# Mutations at the interface of a minibinder with YafY

The target was the putative DNA-binding transcriptional regulator YafY from Agromyces atrinae, possibly a single domain of it. Its site comprised a helical face from L11 to E23, strand residues R47 to H50 and W55, nearby loops, and a helical patch from D92 to T100.

Target sequence: MPLGGAGDVDLETVTVIARAIRESRSLRIDYRRHDGTEVRRTIEPHRIVHTGTRWYVVARDPDRDAWRTLRLDRMTPRLPLGKPFAPREIPDEAVREFTTHSITAAPYRYRYRVRMHAPAAEVAAHFGPSIAAVTALDDETCELTAGTGSPEEFALYIGTTGIDFDVLYGDDLRVTLRDLSARFASAAES

Starting binder, 64 residues: VTFSELLEIFNQPPFIIFNFDTILKFLKKLRKKMKKGKFSKKAIKKVEKAIKKLEKSERKRRRR

Structure prediction before any mutation:
Amino acid sequence: MPLGGAGDVDLETVTVIARAIRESRSLRIDYRRHDGTEVRRTIEPHRIVHTGTRWYVVARDPDRDAWRTLRLDRMTPRLPLGKPFAPREIPDEAVREFTTHSITAAPYRYRYRVRMHAPAAEVAAHFGPSIAAVTALDDETCELTAGTGSPEEFALYIGTTGIDFDVLYGDDLRVTLRDLSARFASAAES
Amino acid sequence: VTFSELLEIFNQPPFIIFNFDTILKFLKKLRKKMKKGKFSKKAIKKVEKAIKKLEKSERKRRRR
């Protein structure tokens, strides 16, 4: 398999960034923001990360004195390489934590794990693959992991499947499920 | 959400952190697989050029 995939990444982009890291040189880029606008930035690249489907660079933005996790498929690096910079030492654990936080903070803060009382294929049919990770536990049950904007949103997503489930991870989800149950029962009986 | 909980969520796909050496090693493994597979000479040549550029960059850093 080549380096392509969702949001194709040019091999030259990876190569230029790797060179900039090795030589401790800043890199000018054109970057496409989420809203589709393009901006020019100078970055001090430090590490390249692959998360299974996407390539990122962890880099310092010296103009804003901030760390960024930038998608390689949204950038066009410019040559020649820029000014030398003093690289910061970043342990792998910190890179993983920062990248994970940057990726997850934008859309969803609440992540839960449940055991679904149905086969993985049946459960997966209810959700898009970008929304939930579904893994078979056996022929009749599976584990679902997903993130949402609130415990209530997760509860409703799972509830709409009509499939029985157990909470494996998420004490605040358990509290929410109890609260929703009481509220629904009250509404039904008014 | 704790750090452990985030790691569990992202544990399924490979999460690979590259430095220069591991990028170079990755490209060399890719070249080997491409030569065994159904990849064009043009595609293999692009990977070989990338490897050469990275090796040149390494020599520049070590020059005295």
């Amino acid at each position: 398999m080549p380096l392509g995939g969702a949001g194709d990444v040019d091999l030259e982009t990876v190569t230029v960034i790797a060179r900039a890291i090795r030589e401790s040189r800043s890199l000018r880029i054109d970057y496409r923001r989420h809203d589709g606008t393009e901006v020019r930035r100078t970055i001090e690249p430090h590490r390249i990360v692959h998360t299974g489907t996407r390539w990122y660079v962890v880099a310092r933005d010296p103009d804003r004195d901030a760390w960024r996790t930038l998608r390689l498929d949204r950038m066009t690096p410019r040559l020649p390489l820029g000014k030398p910079f003093a690289p910061r030492e970043i342990p792998d654990e910190a890179v993983r934590e920062f990248t994970t936080h940057s990726i997850t903070a934008a859309p969803y803060r609440y992540r839960y794990r449940v055991r679904m009382h149905a086969p993985a294929a049946e459960v997966a049919a209810h959700f898009g693959p970008s929304i939930a990770a579904v893994t078979a536990l056996d022929d009749e049950t599976c584990e679902l992991t997903a993130g949402t904007g609130s415990p209530e949103e997760f509860a409703l997503y799972i509830g709409t499947t009509g499939i029985d489930f157990d909470v494996l991870y998420g004490d605040d989800l358990r509290v929410t499920l109890r609260d929703l149950s009481a509220r629904f029962a009250s509404a039904a009986e008014s | 959400v704790t750090f452990s909980e985030l790691l569990e969520i992202f544990n399924q796909p490979p999460f690979i952190i590259f430095n220069f050496d591991t990028i170079l090693k990755f490209l060399k493994k890719l070249r080997k697989k491409m030569k065994k597979g159904k990849f064009s000479k043009k595609a293999i040549k692009k990977v070989e050029k990338a490897i050469k550029k990275l090796e040149k960059s390494e020599r520049k850093r070590r020059r005295r």

All structures and binding outcomes described here were computed, not measured. Each step mutated the best design so far, called the parent sequence, and was compared with it.

## Step 1: F18Y and K38G

Changing F to Y at position 18 and K to G at position 38 left predicted binding about the same, and neither mutation was kept. On the binder's strand, Y18 preserved the backbone hydrogen bonds to target R47 and I48 and the packing against I48 and W55. Loop position 38 had no steady target contact in either form.

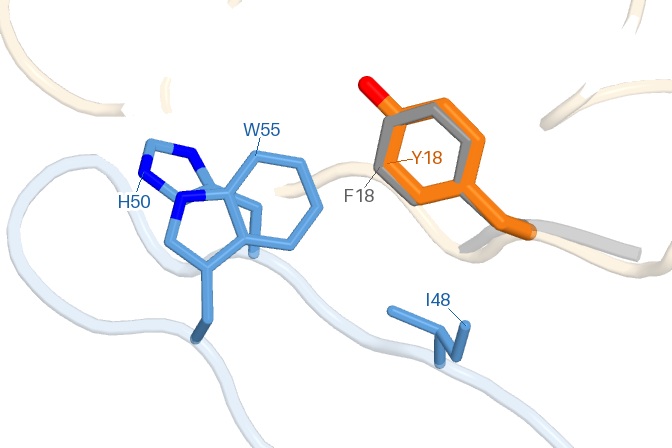
F18Y beside target I48, H50 and W55, with the old side chain gray, the new one orange and target residues blue. These views use one predicted model apiece and draw its polar contacts as dashes; the text follows the consensus of the predictions, so the two can differ.

## Step 2: T2S

With T to S at position 2, the modelled interface was about as favorable as before. This loop residue gained a hydrogen bond to target D8, apparently of little value, and the parent sequence stood.

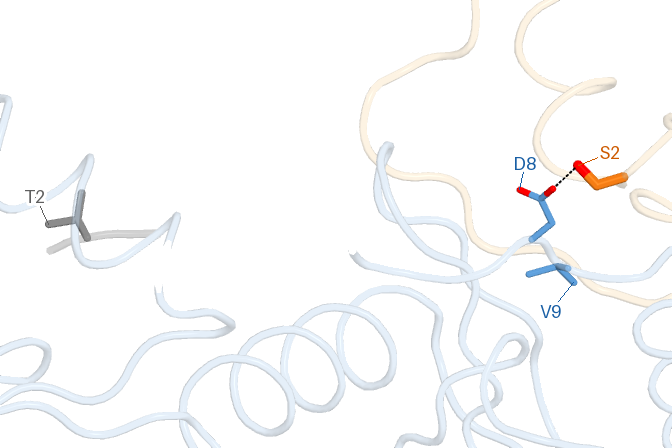
T2S near target D8 and V9, with the old binder laid onto the new pose.

## Step 3: N19M and L54F

N to M at position 19 with L to F at position 54 made the binder far inferior in prediction, and both were discarded. Binder N19 had only grazed target R47, whereas L54, in the third helix, had packed against target T15 and A18. A bulky ring may not fit there, but the variant could not be placed reliably and neither mutation was tested alone.

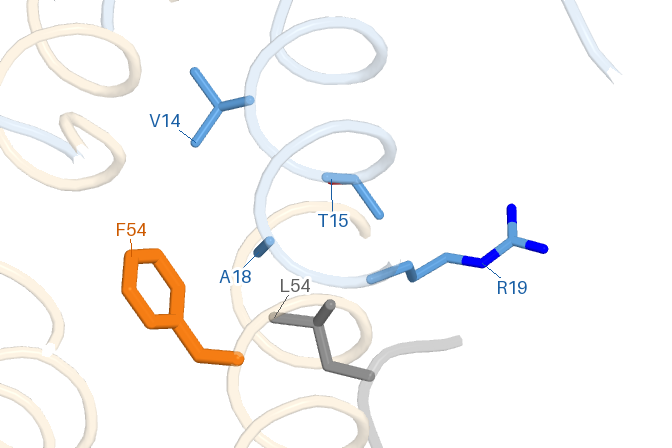
L54F near target V14, T15, A18 and R19, with the variant laid onto the earlier pose.

## Step 4: K60R

The variant with K to R at position 60 was essentially indistinguishable from the parent sequence in computed binding and was not kept. Arginine maintained the third helix's salt bridge to target E23 but also brought positive charge near target R19.

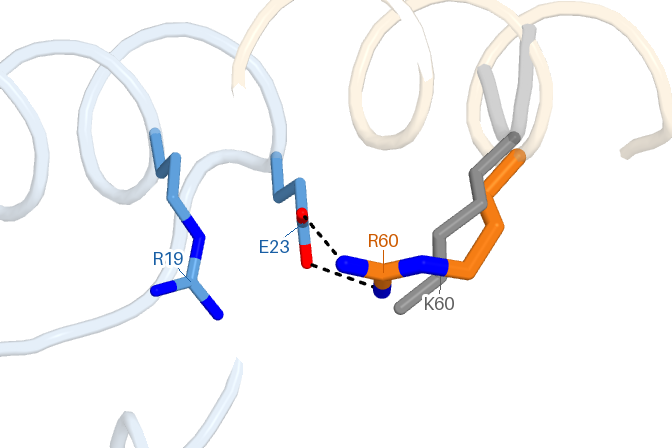
K60R beside target R19 and E23.

## Step 5: D21R and E58V

When D to R at position 21 was tried with E to V at position 58, predicted binding fell sharply, and the pair was dropped. Both acids, in the binder's second and third helices, had formed salt bridges with target R22. No reliable pose emerged, but removing both and adding a positive charge plausibly left R22 in a repulsive setting.

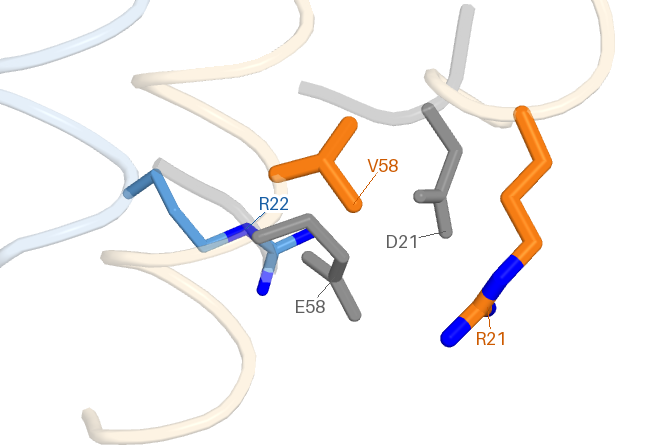
D21R and E58V around target R22, with the variant laid onto the earlier pose.

## Step 6: L7Y and E58D

L to Y at position 7 and E to D at position 58 together improved predicted binding and entered the parent sequence. The shorter D58 kept the salt bridge to target R22 but no longer packed against it. Binder R61 gained a hydrogen bond to the R22 backbone, while binder D21 lost its bridge. Position 7, in the first helix, had no steady target contact before or after, so the contacts did not clearly explain the gain.

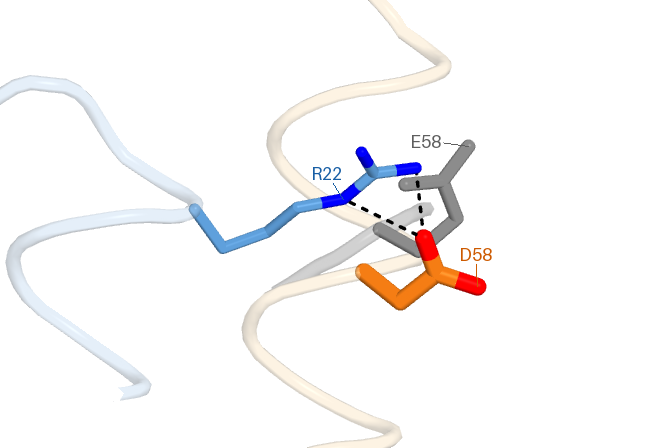
E58D beside target R22.

## Step 7: I23M and K60R

Put simply, I to M at position 23 with K to R at position 60 was expected to tighten binding, and both were carried forward. In the second helix, the longer, flexible M23 retained packing against target V14 and I48 and also reached W55. R60 formed a salt bridge with target E23, which K60 had barely reached in this parent sequence, and binder T2 gained a hydrogen bond to target D8. The neutral result of step 4 hinted that methionine mattered more, although that comparison involved a different background.

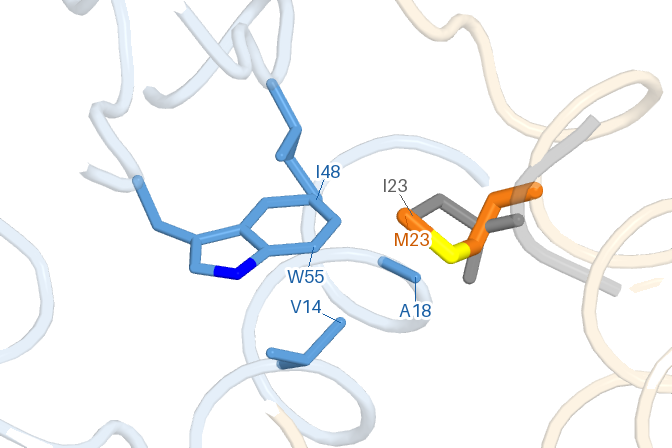
I23M among target V14, A18, I48 and W55.

## Step 8: F20L

F to L at position 20 gave a far poorer predicted interface, with no dependable pose, and was rejected. The binder's F20, in the second helix, had rested against target R22. An aromatic face can pack broadly against arginine and attract its charge, which leucine probably could not reproduce.

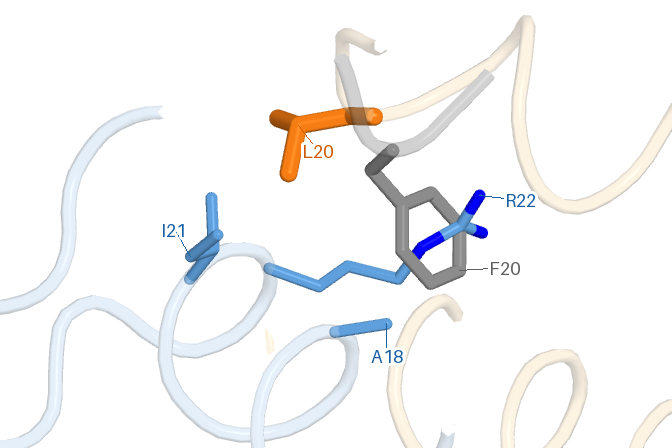
F20L near target A18, I21 and R22.

## Step 9: R61A

R to A at position 61 produced a binder predicted to be superior, which became the parent sequence. In the third helix, R61 had packed against target R22 while holding a like charge beside it. Alanine kept the contact and presumably relieved the repulsion.

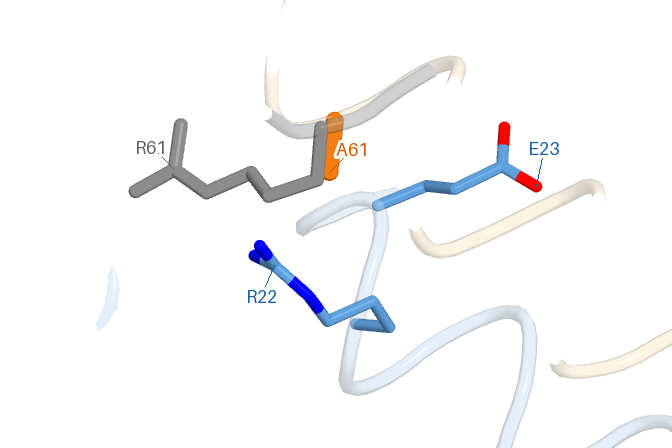
R61A beside target R22 and E23.

## Step 10: F20L

Set against the updated parent sequence, F to L at position 20 was far inferior in computed binding and was not kept. F20 had packed against target A18 and R22, whereas L20 touched only R22. Binder T2 and Y7 also lost their packing against target D8 and W55, respectively, suggesting that the ring helped seat the whole binder.

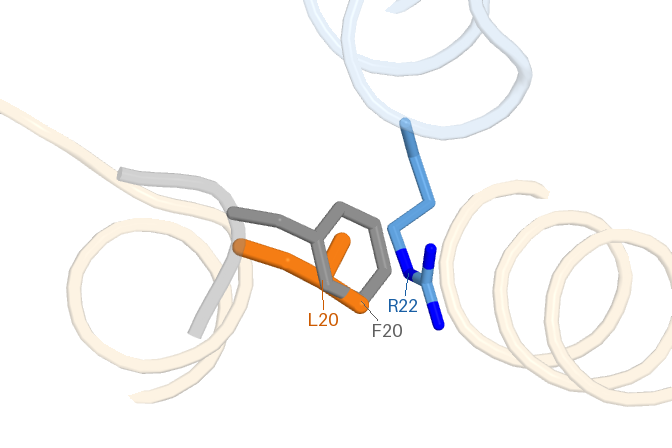
F20L beside target R22, with the old binder laid onto the new pose.

## Step 11: I16S

With I to S at position 16, modelled binding held steady and the parent sequence remained. This strand residue hydrogen-bonded to target H50 backbone to backbone, which serine did as well. Binder F18 lost its backbone hydrogen bond to target R47 at no evident cost.

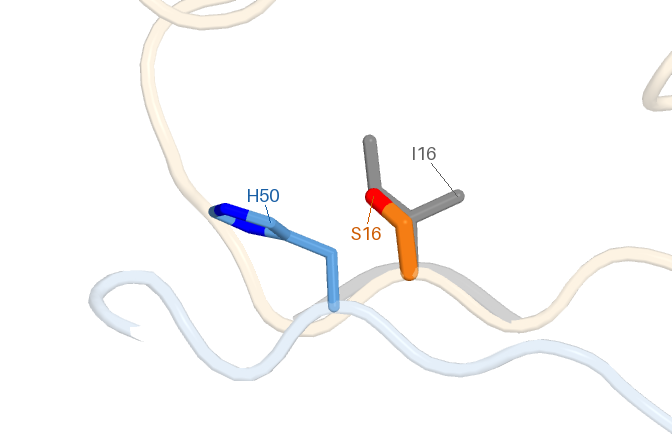
I16S beside target H50.

## Step 12: I16S and K53E

I to S at position 16 with K to E at position 53 left predicted binding roughly unchanged, and neither was adopted. S16 behaved as in step 11. In the third helix, K53 had formed a salt bridge with target E12 and packed against T15, while E53 only brushed T15 and R19. That bridge therefore seemed dispensable.

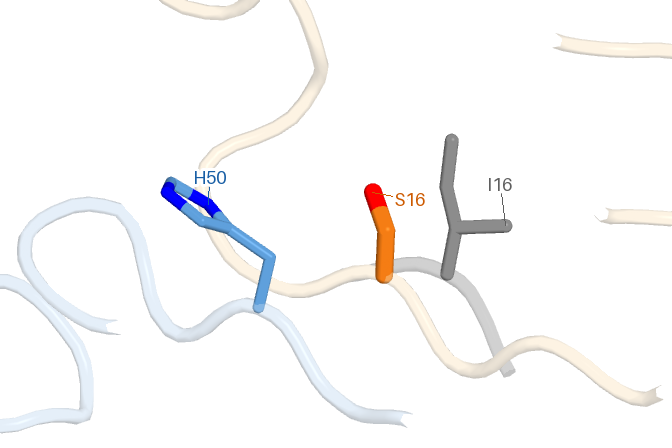
I16S next to target H50.

## Step 13: P14L and F20Y

P to L at position 14 with F to Y at position 20 was expected to loosen binding, and the pair was set aside. In the loop before the binder's strand, L14 lost the backbone hydrogen bond to target G52, perhaps because proline's rigidity had positioned it. Y20 still packed against target R22 but no longer against A18. Either loss could have been responsible.

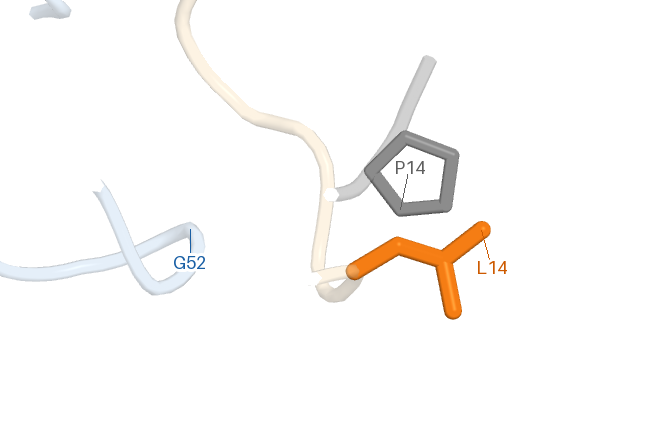
P14L beside target G52.

## Step 14: I16S and F18Y

The modelled interface for I to S at position 16 with F to Y at position 18 roughly matched that of the parent sequence, which was retained. Backbone pairing with target H50 and I48 persisted, and Y18 packed against I48 and W55, although its bond to R47 disappeared. As in step 1, the added hydroxyl appeared to be tolerated.

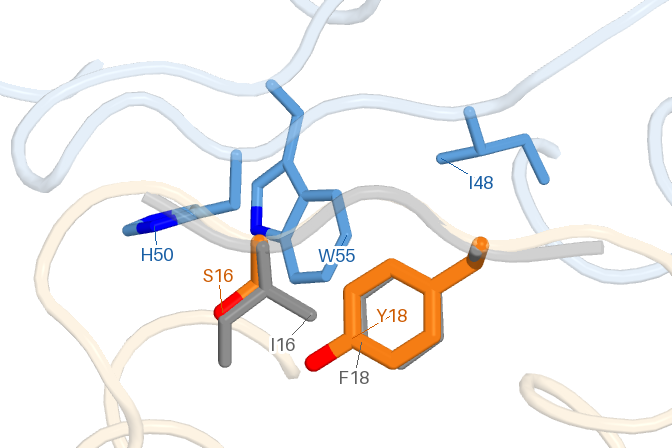
F18Y and I16S beside target I48, H50 and W55.

## Step 15: F15Y and F18L

F to Y at position 15 with F to L at position 18 made the binder far inferior in prediction, and neither was kept. Loop residue Y15 still packed against target V49, T51 and R96 but hydrogen-bonded to T99 instead of packing on it. L18 still touched target I48 and W55, while binder M23 lost contact with I48. A hydroxyl in a snug pocket or the loss of the ring at position 18 may have unsettled the packing, but the two were not separated.

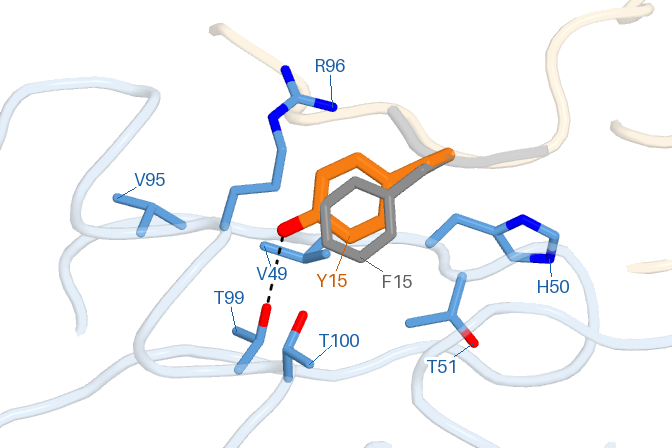
F15Y among target V49, H50, T51, V95, R96, T99 and T100.

## The final design

The best design came from step 9 and carried L7Y, I23M, E58D, K60R and R61A. Its predicted binding was far better than that of the starting binder, and its interface was modelled with confidence.

Final sequence: VTFSELYEIFNQPPFIIFNFDTMLKFLKKLRKKMKKGKFSKKAIKKVEKAIKKLEKSDRRARRR

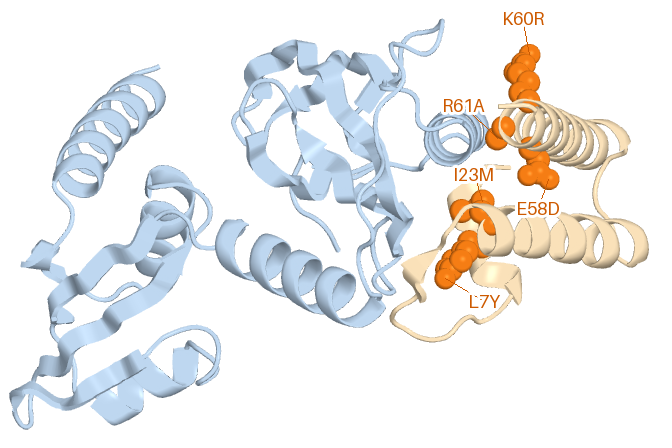
The final complex, with the target pale blue, the binder pale orange and side chains differing from the start as orange spheres.

## What the target wanted from a binder

The predictions favored backbone pairing of binder P14, I16 and F18 with target G52, H50 and I48, with serine tolerated at position 16. Hydrophobic side chains surrounded this pairing. Binder F15 and I17 reached the target patch around R96, while F3, Y7, an aromatic residue at position 18 and M23 gathered around target W55.

On the target's helical face, the predictions favored phenylalanine at binder position 20 against A18 and R22, an acid at 58 for R22, a basic residue at 60 for E23, and small, uncharged alanine at 61. Binder L54 packed against target T15 and A18, whereas the charge at position 53 seemed to matter little.

The clearest features to avoid were leucine at position 20 and arginine at position 61. The pairs N19M with L54F, D21R with E58V, P14L with F20Y, and F15Y with F18L were also predicted to weaken binding, although the share of each mutation remained unresolved.